Designing a minibinder against a RusA family endodeoxyribonuclease

The target, a RusA family crossover junction endodeoxyribonuclease, has this sequence: MRFTIPGDPRTKKNSSQILRNRRTGKPFVAPSKAYAQYQRDCGWHLKSLFIDEPVNLKCTYYMRTRRKVDLTNLNSAICDVLVHHKVIKDDDSKIIVAMDGSRVRYDKENPRVEIEITRIED

The starting design, a minibinder of 87 residues, is: SERRRLERTERILREQAKIIAKRERKLAALQRELRRLERSGGGGDARRRIAYLRRLVVPGKKNIREAKEHYLRRRARFERAKAAYEQ

Folding the sequences together gives this model.
């Protein structure tokens, strides 16, 4: 099972926006509008399969630039996207057993995430 | 147990059907907007919206169709397993 999410891969950083309540002046934490829009748009490139069996999740991240990035942060963000859109039921170790072959690459002209989900027989 | 596995699969099938139906409604709304904009021939804002919608509608159609095919295969397997268990 394969999916391609177009666009520069994003990490799910602890970089929520801090907004201010106009009436009280108190700060509160909200997700960035850009990230929320990205997550919603990802869904149209995914299938709501509710995968609920052991799989290998191979993700190839084609970055727009050669910047430093943590593969583990990319993996965490993509797992959240897949759960959010019900491609997989959950991202625990009974479903995502491995992420073998996941890696960072570079493609300025066509940044994207290529996702391959394969069953694992234990 | 096989009973628990069947009950879980039945729950998943219901949830999968709900999500597919919801996405179909949302996609239909996007398609109506796209067709309206293409008929109107508006200015630069409309062109950008058309390009955005086309990037979503085309893969959205394909992925919904494939999710429905997957749902039907899962349902067929479930019905066979249920019949065997109840025999």
């Amino acid at each position: 099972m394969r999916f391609t999410i177009p666009g520069d891969p994003r990490t799910k950083k602890n970089s929520s926006q801090i907004l201010r309540n106009r009436r009280t002046g108190k700060p509160f934490v909200a997700p960035s509008k850009a990230y929320a829009q990205y997550q919603r748009d990802c869904g149209w490139h995914l299938k709501s399969l509710f995968i609920d069996e052991p799989v290998n999740l191979k993700c190839t991240y084609y970055m727009r630039t050669r910047r430093k990035v943590d593969l583990t942060n990319l993996n965490s963000a993509i797992c959240d996207v897949l759960v959010h859109h019900k491609v997989i039921k959950d991202d625990d170790s009974k479903i995502i057993v491995a992420m073998d072959g996941s890696r960072v690459r570079y493609d300025k002209e066509n940044p994207r995430v290529e996702i391959e989900i394969t069953r694992i027989e234990d | 147990s096989e009973r628990r596995r069947l009950e879980r699969t039945e729950r998943i099938l219901r949830e999968q059907a709900k999500i597919i139906a919801k996405r179909e409604r949302k996609l239909a709304a996007l398609q109506r907007e796209l067709r309206r904009l293409e008929r109107s021939g508006g200015g630069g804002d409309a062109r950008r919206r058309i390009a955005y919608l086309r990037r979503l509608v085309v893969p959205g159609k394909k992925n919904i169709r494939e999710a429905k095919e997957h749902y039907l295969r899962r349902r067929a397997r479930f019905e066979r397993a249920k019949a065997a268990y109840e025999q």

The site includes a helical stretch of the target bearing Asp41, Gly43, Trp44 and His45, and the following loop, from Leu46 to Asp52. His85, Lys86 and Lys89 of the target lie nearby. The binder meets this surface with its first and second helices.

All structures and binding effects here are model predictions, and experiments might show something different. Each mutant carries a single substitution in the binder and is compared with the parent sequence, meaning the best design up to that point.

We begin with I12E. Ile12, in the binder's first helix, packs against the target's Phe50. The mutant is predicted to bind much worse, and no reliable bound arrangement emerges. Glutamate probably makes a poor partner for the aromatic ring in this setting, though without a trustworthy structure the cause is uncertain.

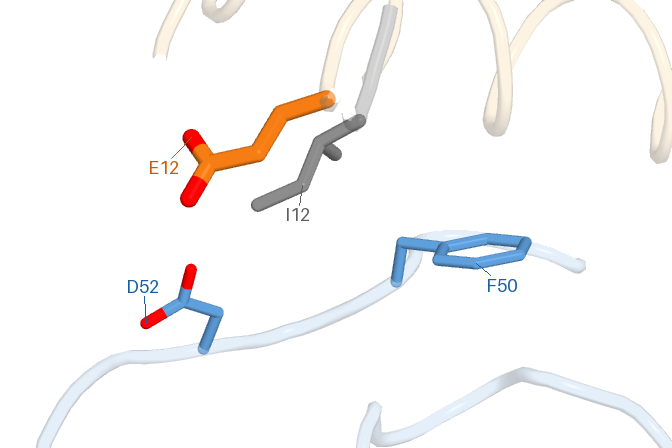
I12E overlaid on the parent's pose near target Phe50 and Asp52, with the old side chain in gray, the new one in orange and target residues in blue. Throughout, dashed lines are the polar contacts of just the one model drawn; only those that persist from model to model count as bonds in the text.

I12Y replaces the same isoleucine, and its contact with Phe50, with a large aromatic residue. This substitution is predicted to weaken binding greatly. Again the binder cannot be placed with confidence. The ring may be too bulky for the space, so a hydrophobic surface alone seems insufficient here.

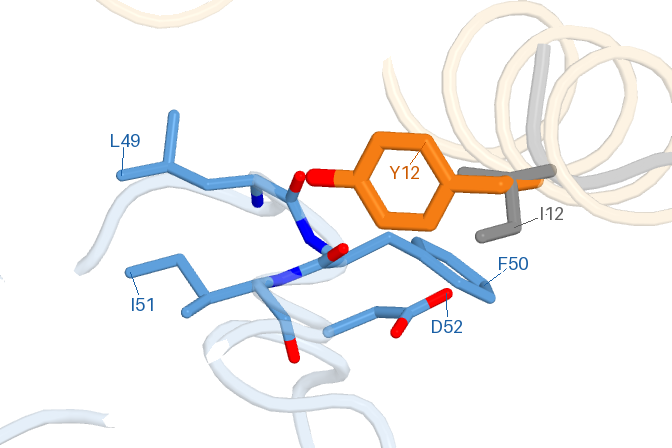
I12Y overlaid on the parent's pose, with target Leu49, Phe50, Ile51 and Asp52.

In Q16H, the residue replaced is a glutamine that hydrogen bonds to the backbone of the target's Ser48 and rests on Phe50. The mutant is predicted to bind better and becomes the parent sequence. His16 keeps those interactions and adds both packing and a backbone hydrogen bond with target Leu49, although binder Ile19 loses touch with Ser48. A flat ring with polar nitrogens plausibly suits a loop that offers both exposed backbone and hydrophobic side chains.

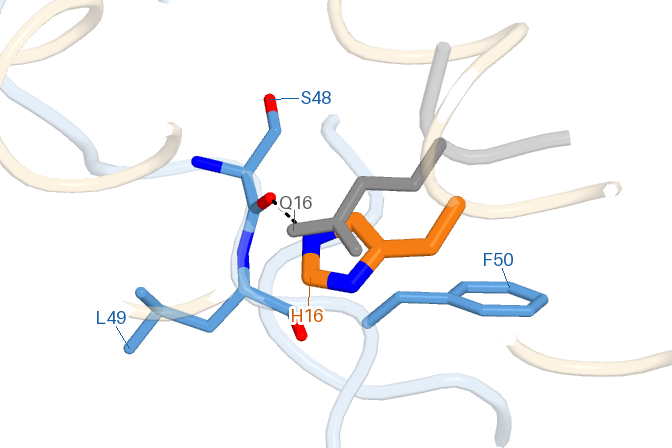
Q16H with target Ser48, Leu49 and Phe50.

P59Y takes us to the second helix, where binder Pro59 lies against the target's His45. The substitution is predicted to be very harmful, and it leaves no dependable model of the complex. Proline is usually unwelcome within a helix, but it is compact, and tyrosine may simply not fit where the two proteins come this close.

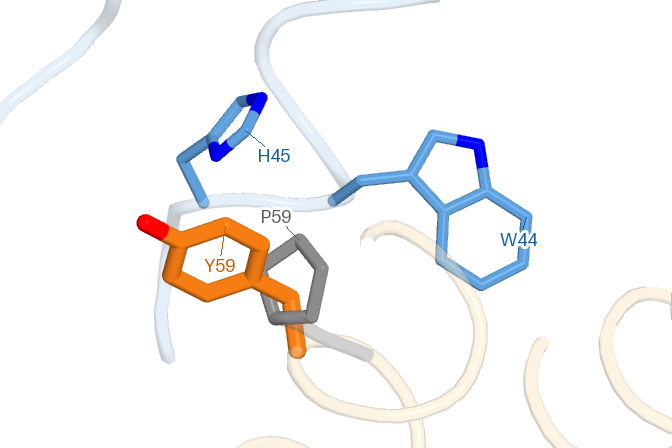
P59Y with target Trp44 and His45.

K26E reverses the charge of a first-helix lysine that packs on the target's Trp44. Binding is predicted to strengthen, so Glu26 joins His16 in the parent sequence. The glutamate still packs on Trp44, while elsewhere binder Arg8 no longer sits close to the like-charged target Lys89. The local contacts do not explain the gain. One possibility is that reducing the binder's positive charge helps beside a surface bearing several basic residues.

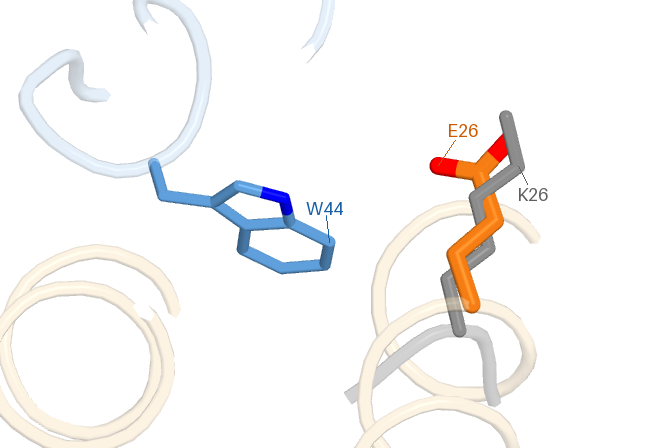
K26E with target Trp44.

The neighboring Leu27 also touches the target's Trp44, and L27F makes it aromatic. This mutant is predicted to bind far worse. Phe27 still reaches Trp44, and new contacts form with target Arg40 and Gly43, but binder His16 loses its hydrogen bonds to the backbone of Ser48 and Leu49. The larger ring probably displaces the helix enough to loosen its hold on the loop.

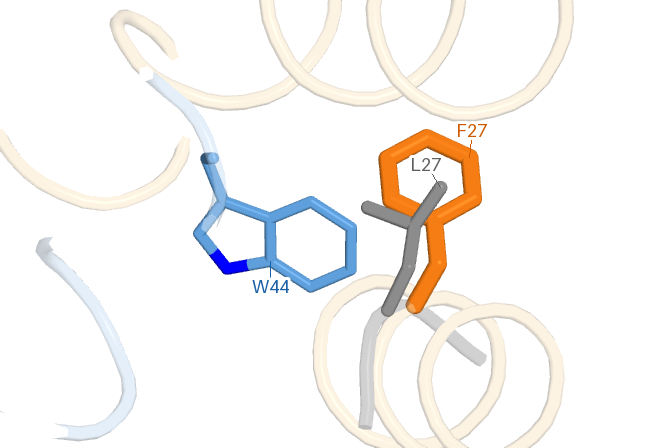
L27F with target Trp44, the parent binder overlaid on the mutant's pose.

R47Q changes the binder's Arg47, a second-helix residue with no consistent target contact. The substitution is predicted to be harmless but brings no gain, and it is not kept. Gln47 makes no lasting contact either, which presumably explains why the change matters so little.

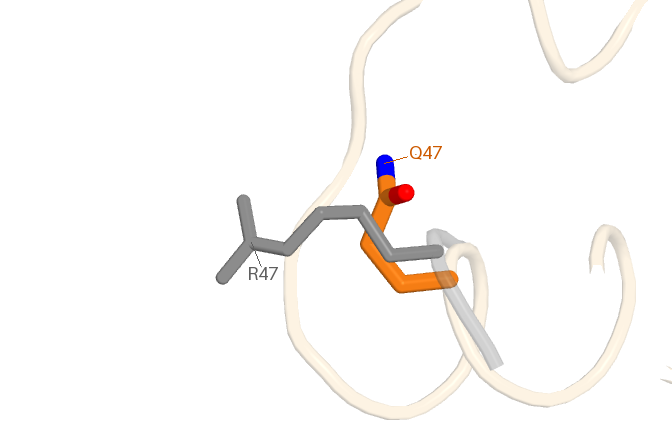
R47Q, with no target residue near enough to be drawn.

I20L exchanges one isomer for another in the first helix, where Ile20 only grazes the target's Ser48. It is predicted to weaken binding severely. Leu20 has no stable target contact. Binder Glu15 gains a salt bridge to target Lys86, but Ile12 leaves Phe50 and Asp52, and His16 loses its hydrogen bond to Ser48. Isoleucine's shape may help set how the binder's helices sit, an influence that its slight contact with the target would not reveal.

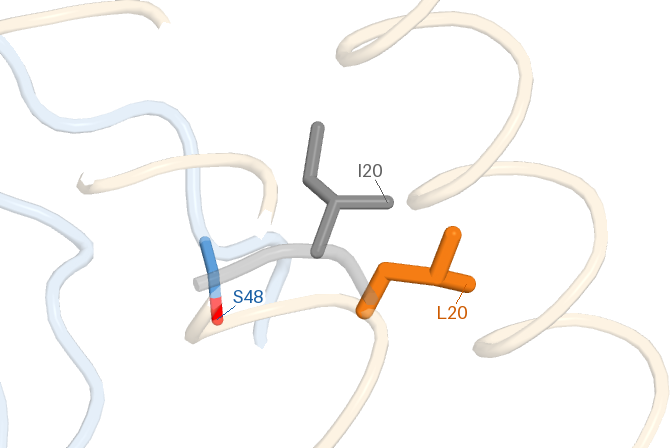
I20L with target Ser48.

I20F puts a ring in place of that same isoleucine at the edge of Ser48. Much worse binding is predicted, with no convincing placement of the binder. Since leucine and phenylalanine are both hydrophobic, the two results suggest that this position depends on a particular shape.

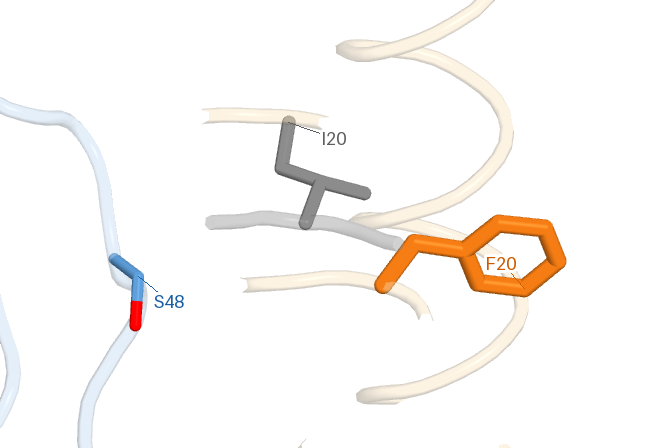
I20F with target Ser48.

G60A adds a methyl group to the second helix, where Gly60 makes only glancing contact with the target's Trp44. The mutant is predicted to bind substantially worse. Ala60 does pack on Trp44, but the binder loses hydrogen bonds from His16 to target Leu49 and from Tyr52 to target Gln37, along with the packing of Leu56 on Asp41. The methyl group probably acts as a wedge. Alanine generally stabilizes helices, yet glycine permits a closer approach.

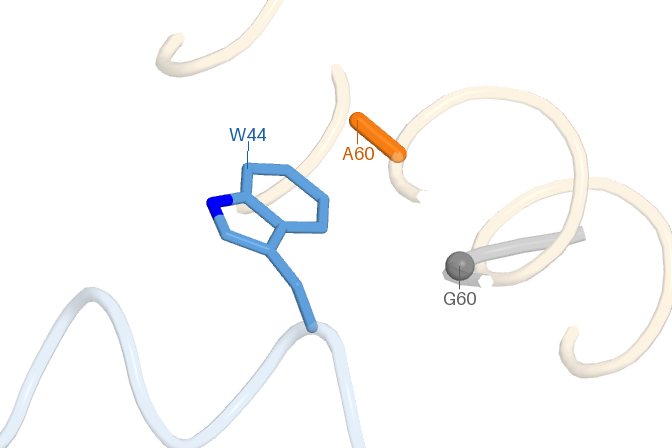
G60A with target Trp44.

N63E alters a second-helix asparagine that hydrogen bonds to the backbone of the target's Trp44 and packs on Leu46 and Lys47. This is predicted to be highly harmful. Glu63 scarcely reaches Trp44, and the binder shifts. Its Arg49 gains a salt bridge to target Asp41, but Ile12 and Glu15 both come off Phe50. Asparagine can donate a hydrogen bond to a backbone carbonyl, whereas the longer, charged glutamate cannot, which likely accounts for the loss.

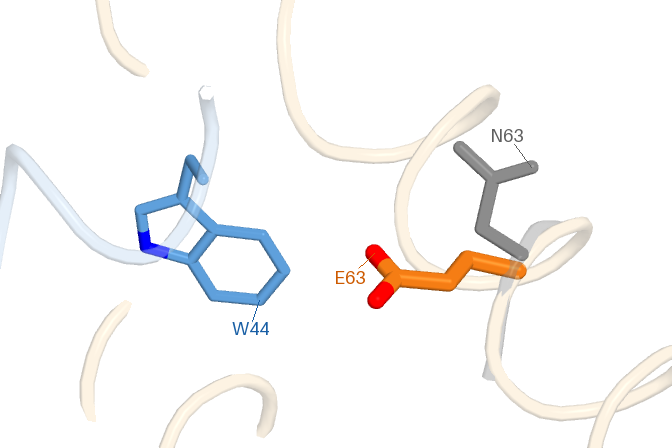
N63E with target Trp44, the parent binder overlaid on the mutant's pose.

R23K keeps the charge of a first-helix arginine that hydrogen bonds to the backbone of the target's Gly43 and packs on Trp44. Predicted binding is essentially unchanged, and the parent sequence stands. Lys23 merely brushes Gly43, Trp44, Ser48 and His85, so the arginine's hydrogen bond appears dispensable in this parent.

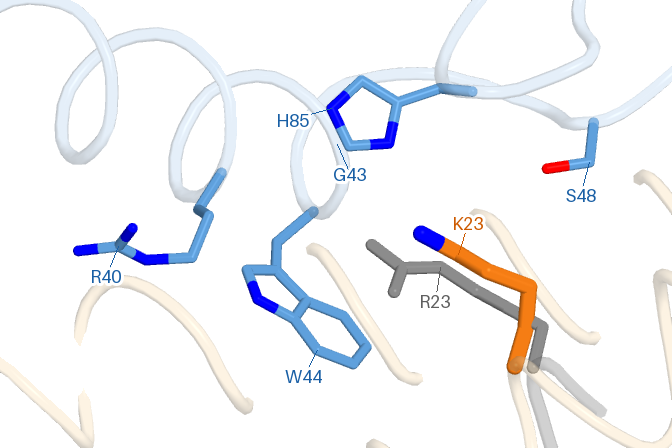
R23K with target Arg40, Gly43, Trp44, Ser48 and His85.

E15Q removes the charge from binder Glu15, which lies against the target's Phe50. The mutant is predicted to bind about as well as its parent and is not carried forward. Gln15 packs on Phe50 too, suggesting that the contact relies on the shape the two side chains share more than on charge.

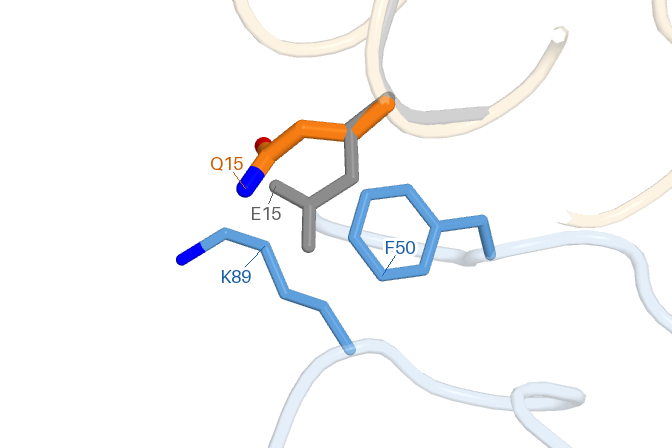
E15Q with target Phe50 and Lys89.

R23I returns to the arginine that contacts target Gly43 and Trp44, this time with a branched hydrophobic residue. The substitution is predicted to be harmless, with no advantage, so arginine stays. Ile23 packs on Trp44 without bonding to Gly43, and binder His16 and Arg74 lose hydrogen bonds to the loop backbone. This parent seems to need neither the charge at position 23 nor every hydrogen bond to the loop.

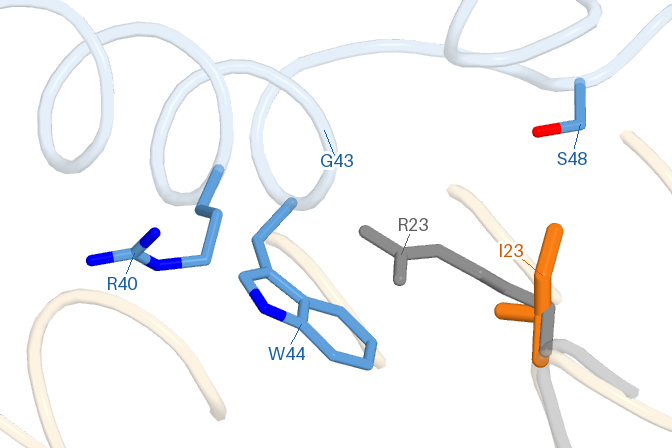
R23I with target Arg40, Gly43, Trp44 and Ser48.

I19F enlarges a first-helix residue that, in the current parent, packs on the target's Phe50 and Lys86. The change is predicted to be helpful, and the parent sequence now carries Phe19 along with His16 and Glu26. The ring retains both contacts and also reaches Ser48 and His85, while binder Ile12 gains contact with Lys89. Phenylalanine likely fills the space between the loop and His85 more completely, outweighing the hydrogen bonds that binder His16 and Arg74 lose to the Leu49 backbone.

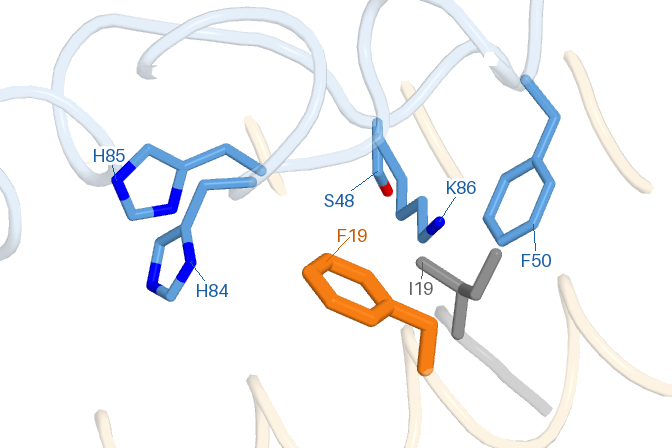
I19F with target Ser48, Phe50, His84, His85 and Lys86.

H16A trims the histidine that now hydrogen bonds to the backbone of target Ser48 and packs on Leu49 and Phe50. Little change in binding is predicted, and histidine is retained. Ala16 touches only Phe50, while binder Arg74 regains its hydrogen bond to Leu49. Histidine was preferred to glutamine earlier, but with Phe19 present the interface may depend less on it.

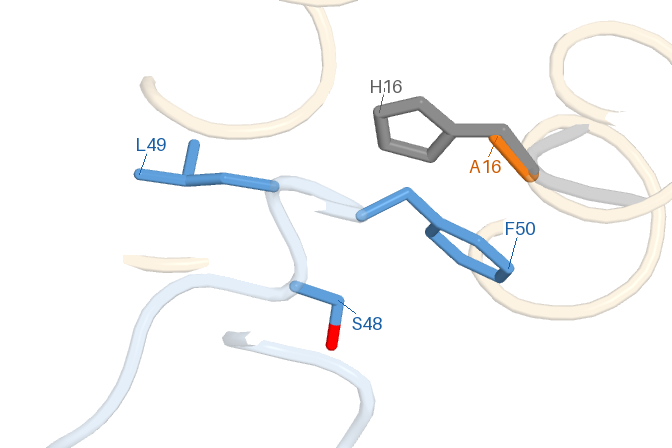
H16A with target Ser48, Leu49 and Phe50.

I12D places a short acidic residue where Ile12 now packs on the target's Phe50, Asp52 and Lys89. The effect on binding is predicted to be neutral, so isoleucine remains. Asp12 packs on Phe50 and forms a salt bridge with Lys89, which may offset its closeness to the like-charged Asp52 and the loss of binder Arg74's salt bridge to that residue. Negative charge is therefore not ruled out here. The contrast with I12E could reflect either the shorter side chain or the different parent.

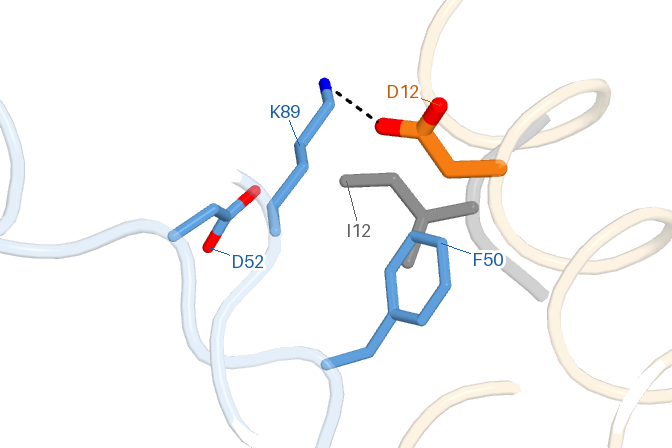
I12D with target Phe50, Asp52 and Lys89.

R23M replaces Arg23, which in this parent packs on the target's Trp44 and hydrogen bonds to His85. The mutant is predicted to bind much worse. Met23 just skims Ser48, binder Glu26 comes away from Trp44, and His16 loses its hold on Ser48 and Leu49. Loss of charge alone is a doubtful explanation, because isoleucine was tolerated. That mutant lacked Phe19, however, so arginine may matter more now that it bonds to His85.

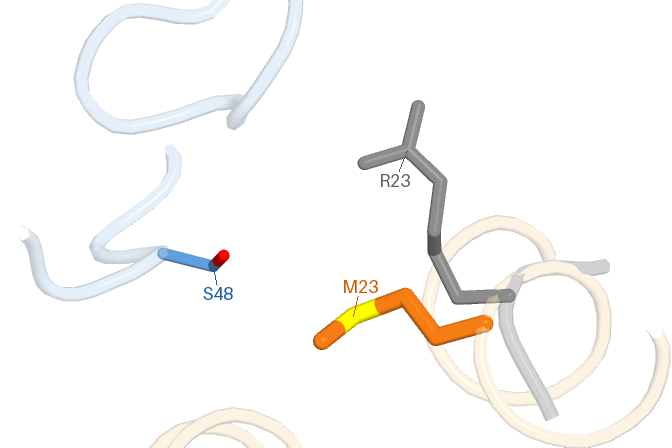
R23M with target Ser48, the parent binder overlaid on the mutant's pose.

The best design overall combines Q16H, K26E and I19F. It is predicted to bind far better than the starting design, and its interface is modelled with confidence. Its sequence is: SERRRLERTERILREHAKFIAKRERELAALQRELRRLERSGGGGDARRRIAYLRRLVVPGKKNIREAKEHYLRRRARFERAKAAYEQ

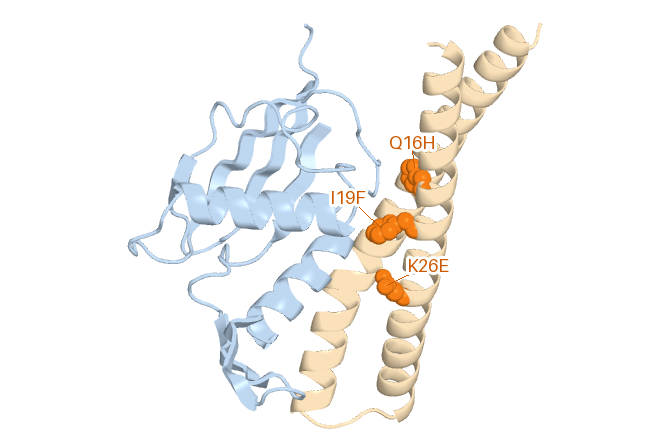
The final complex, with the target in pale blue, the binder in pale orange and the side chains that differ from the start as orange spheres.

The predictions favor a binder that covers two aromatic residues of the target, Trp44 and Phe50, and hydrogen bonds to the backbone between them. Around Phe50, they favor an aromatic ring at binder position 19 that extends to His85 and Lys86. Histidine suits position 16, though alanine serves in the final background. Position 15 accepts glutamate or glutamine. Position 12 takes isoleucine, or aspartate in the final background, while glutamate and tyrosine fare badly in the starting one.

Around Trp44, the predictions favor leucine at binder position 27, glutamate over lysine at 26, and keeping arginine at 23 once Phe19 is present. The second helix appears to need a close approach, with compact Pro59 against His45, no side chain at 60, and Asn63 bonding to the Trp44 backbone. Binder Leu30, Tyr52, Leu56, Glu66, His70 and Arg74 also contribute contacts, but their preferences are untested.

The changes to avoid, by these predictions, are added bulk at binder positions 27, 59 and 60, an acid in place of Asn63, methionine at 23, and reshaping Ile20. A larger side chain seems to help where the target leaves room for it, while in tight places it can cost contacts far along the interface.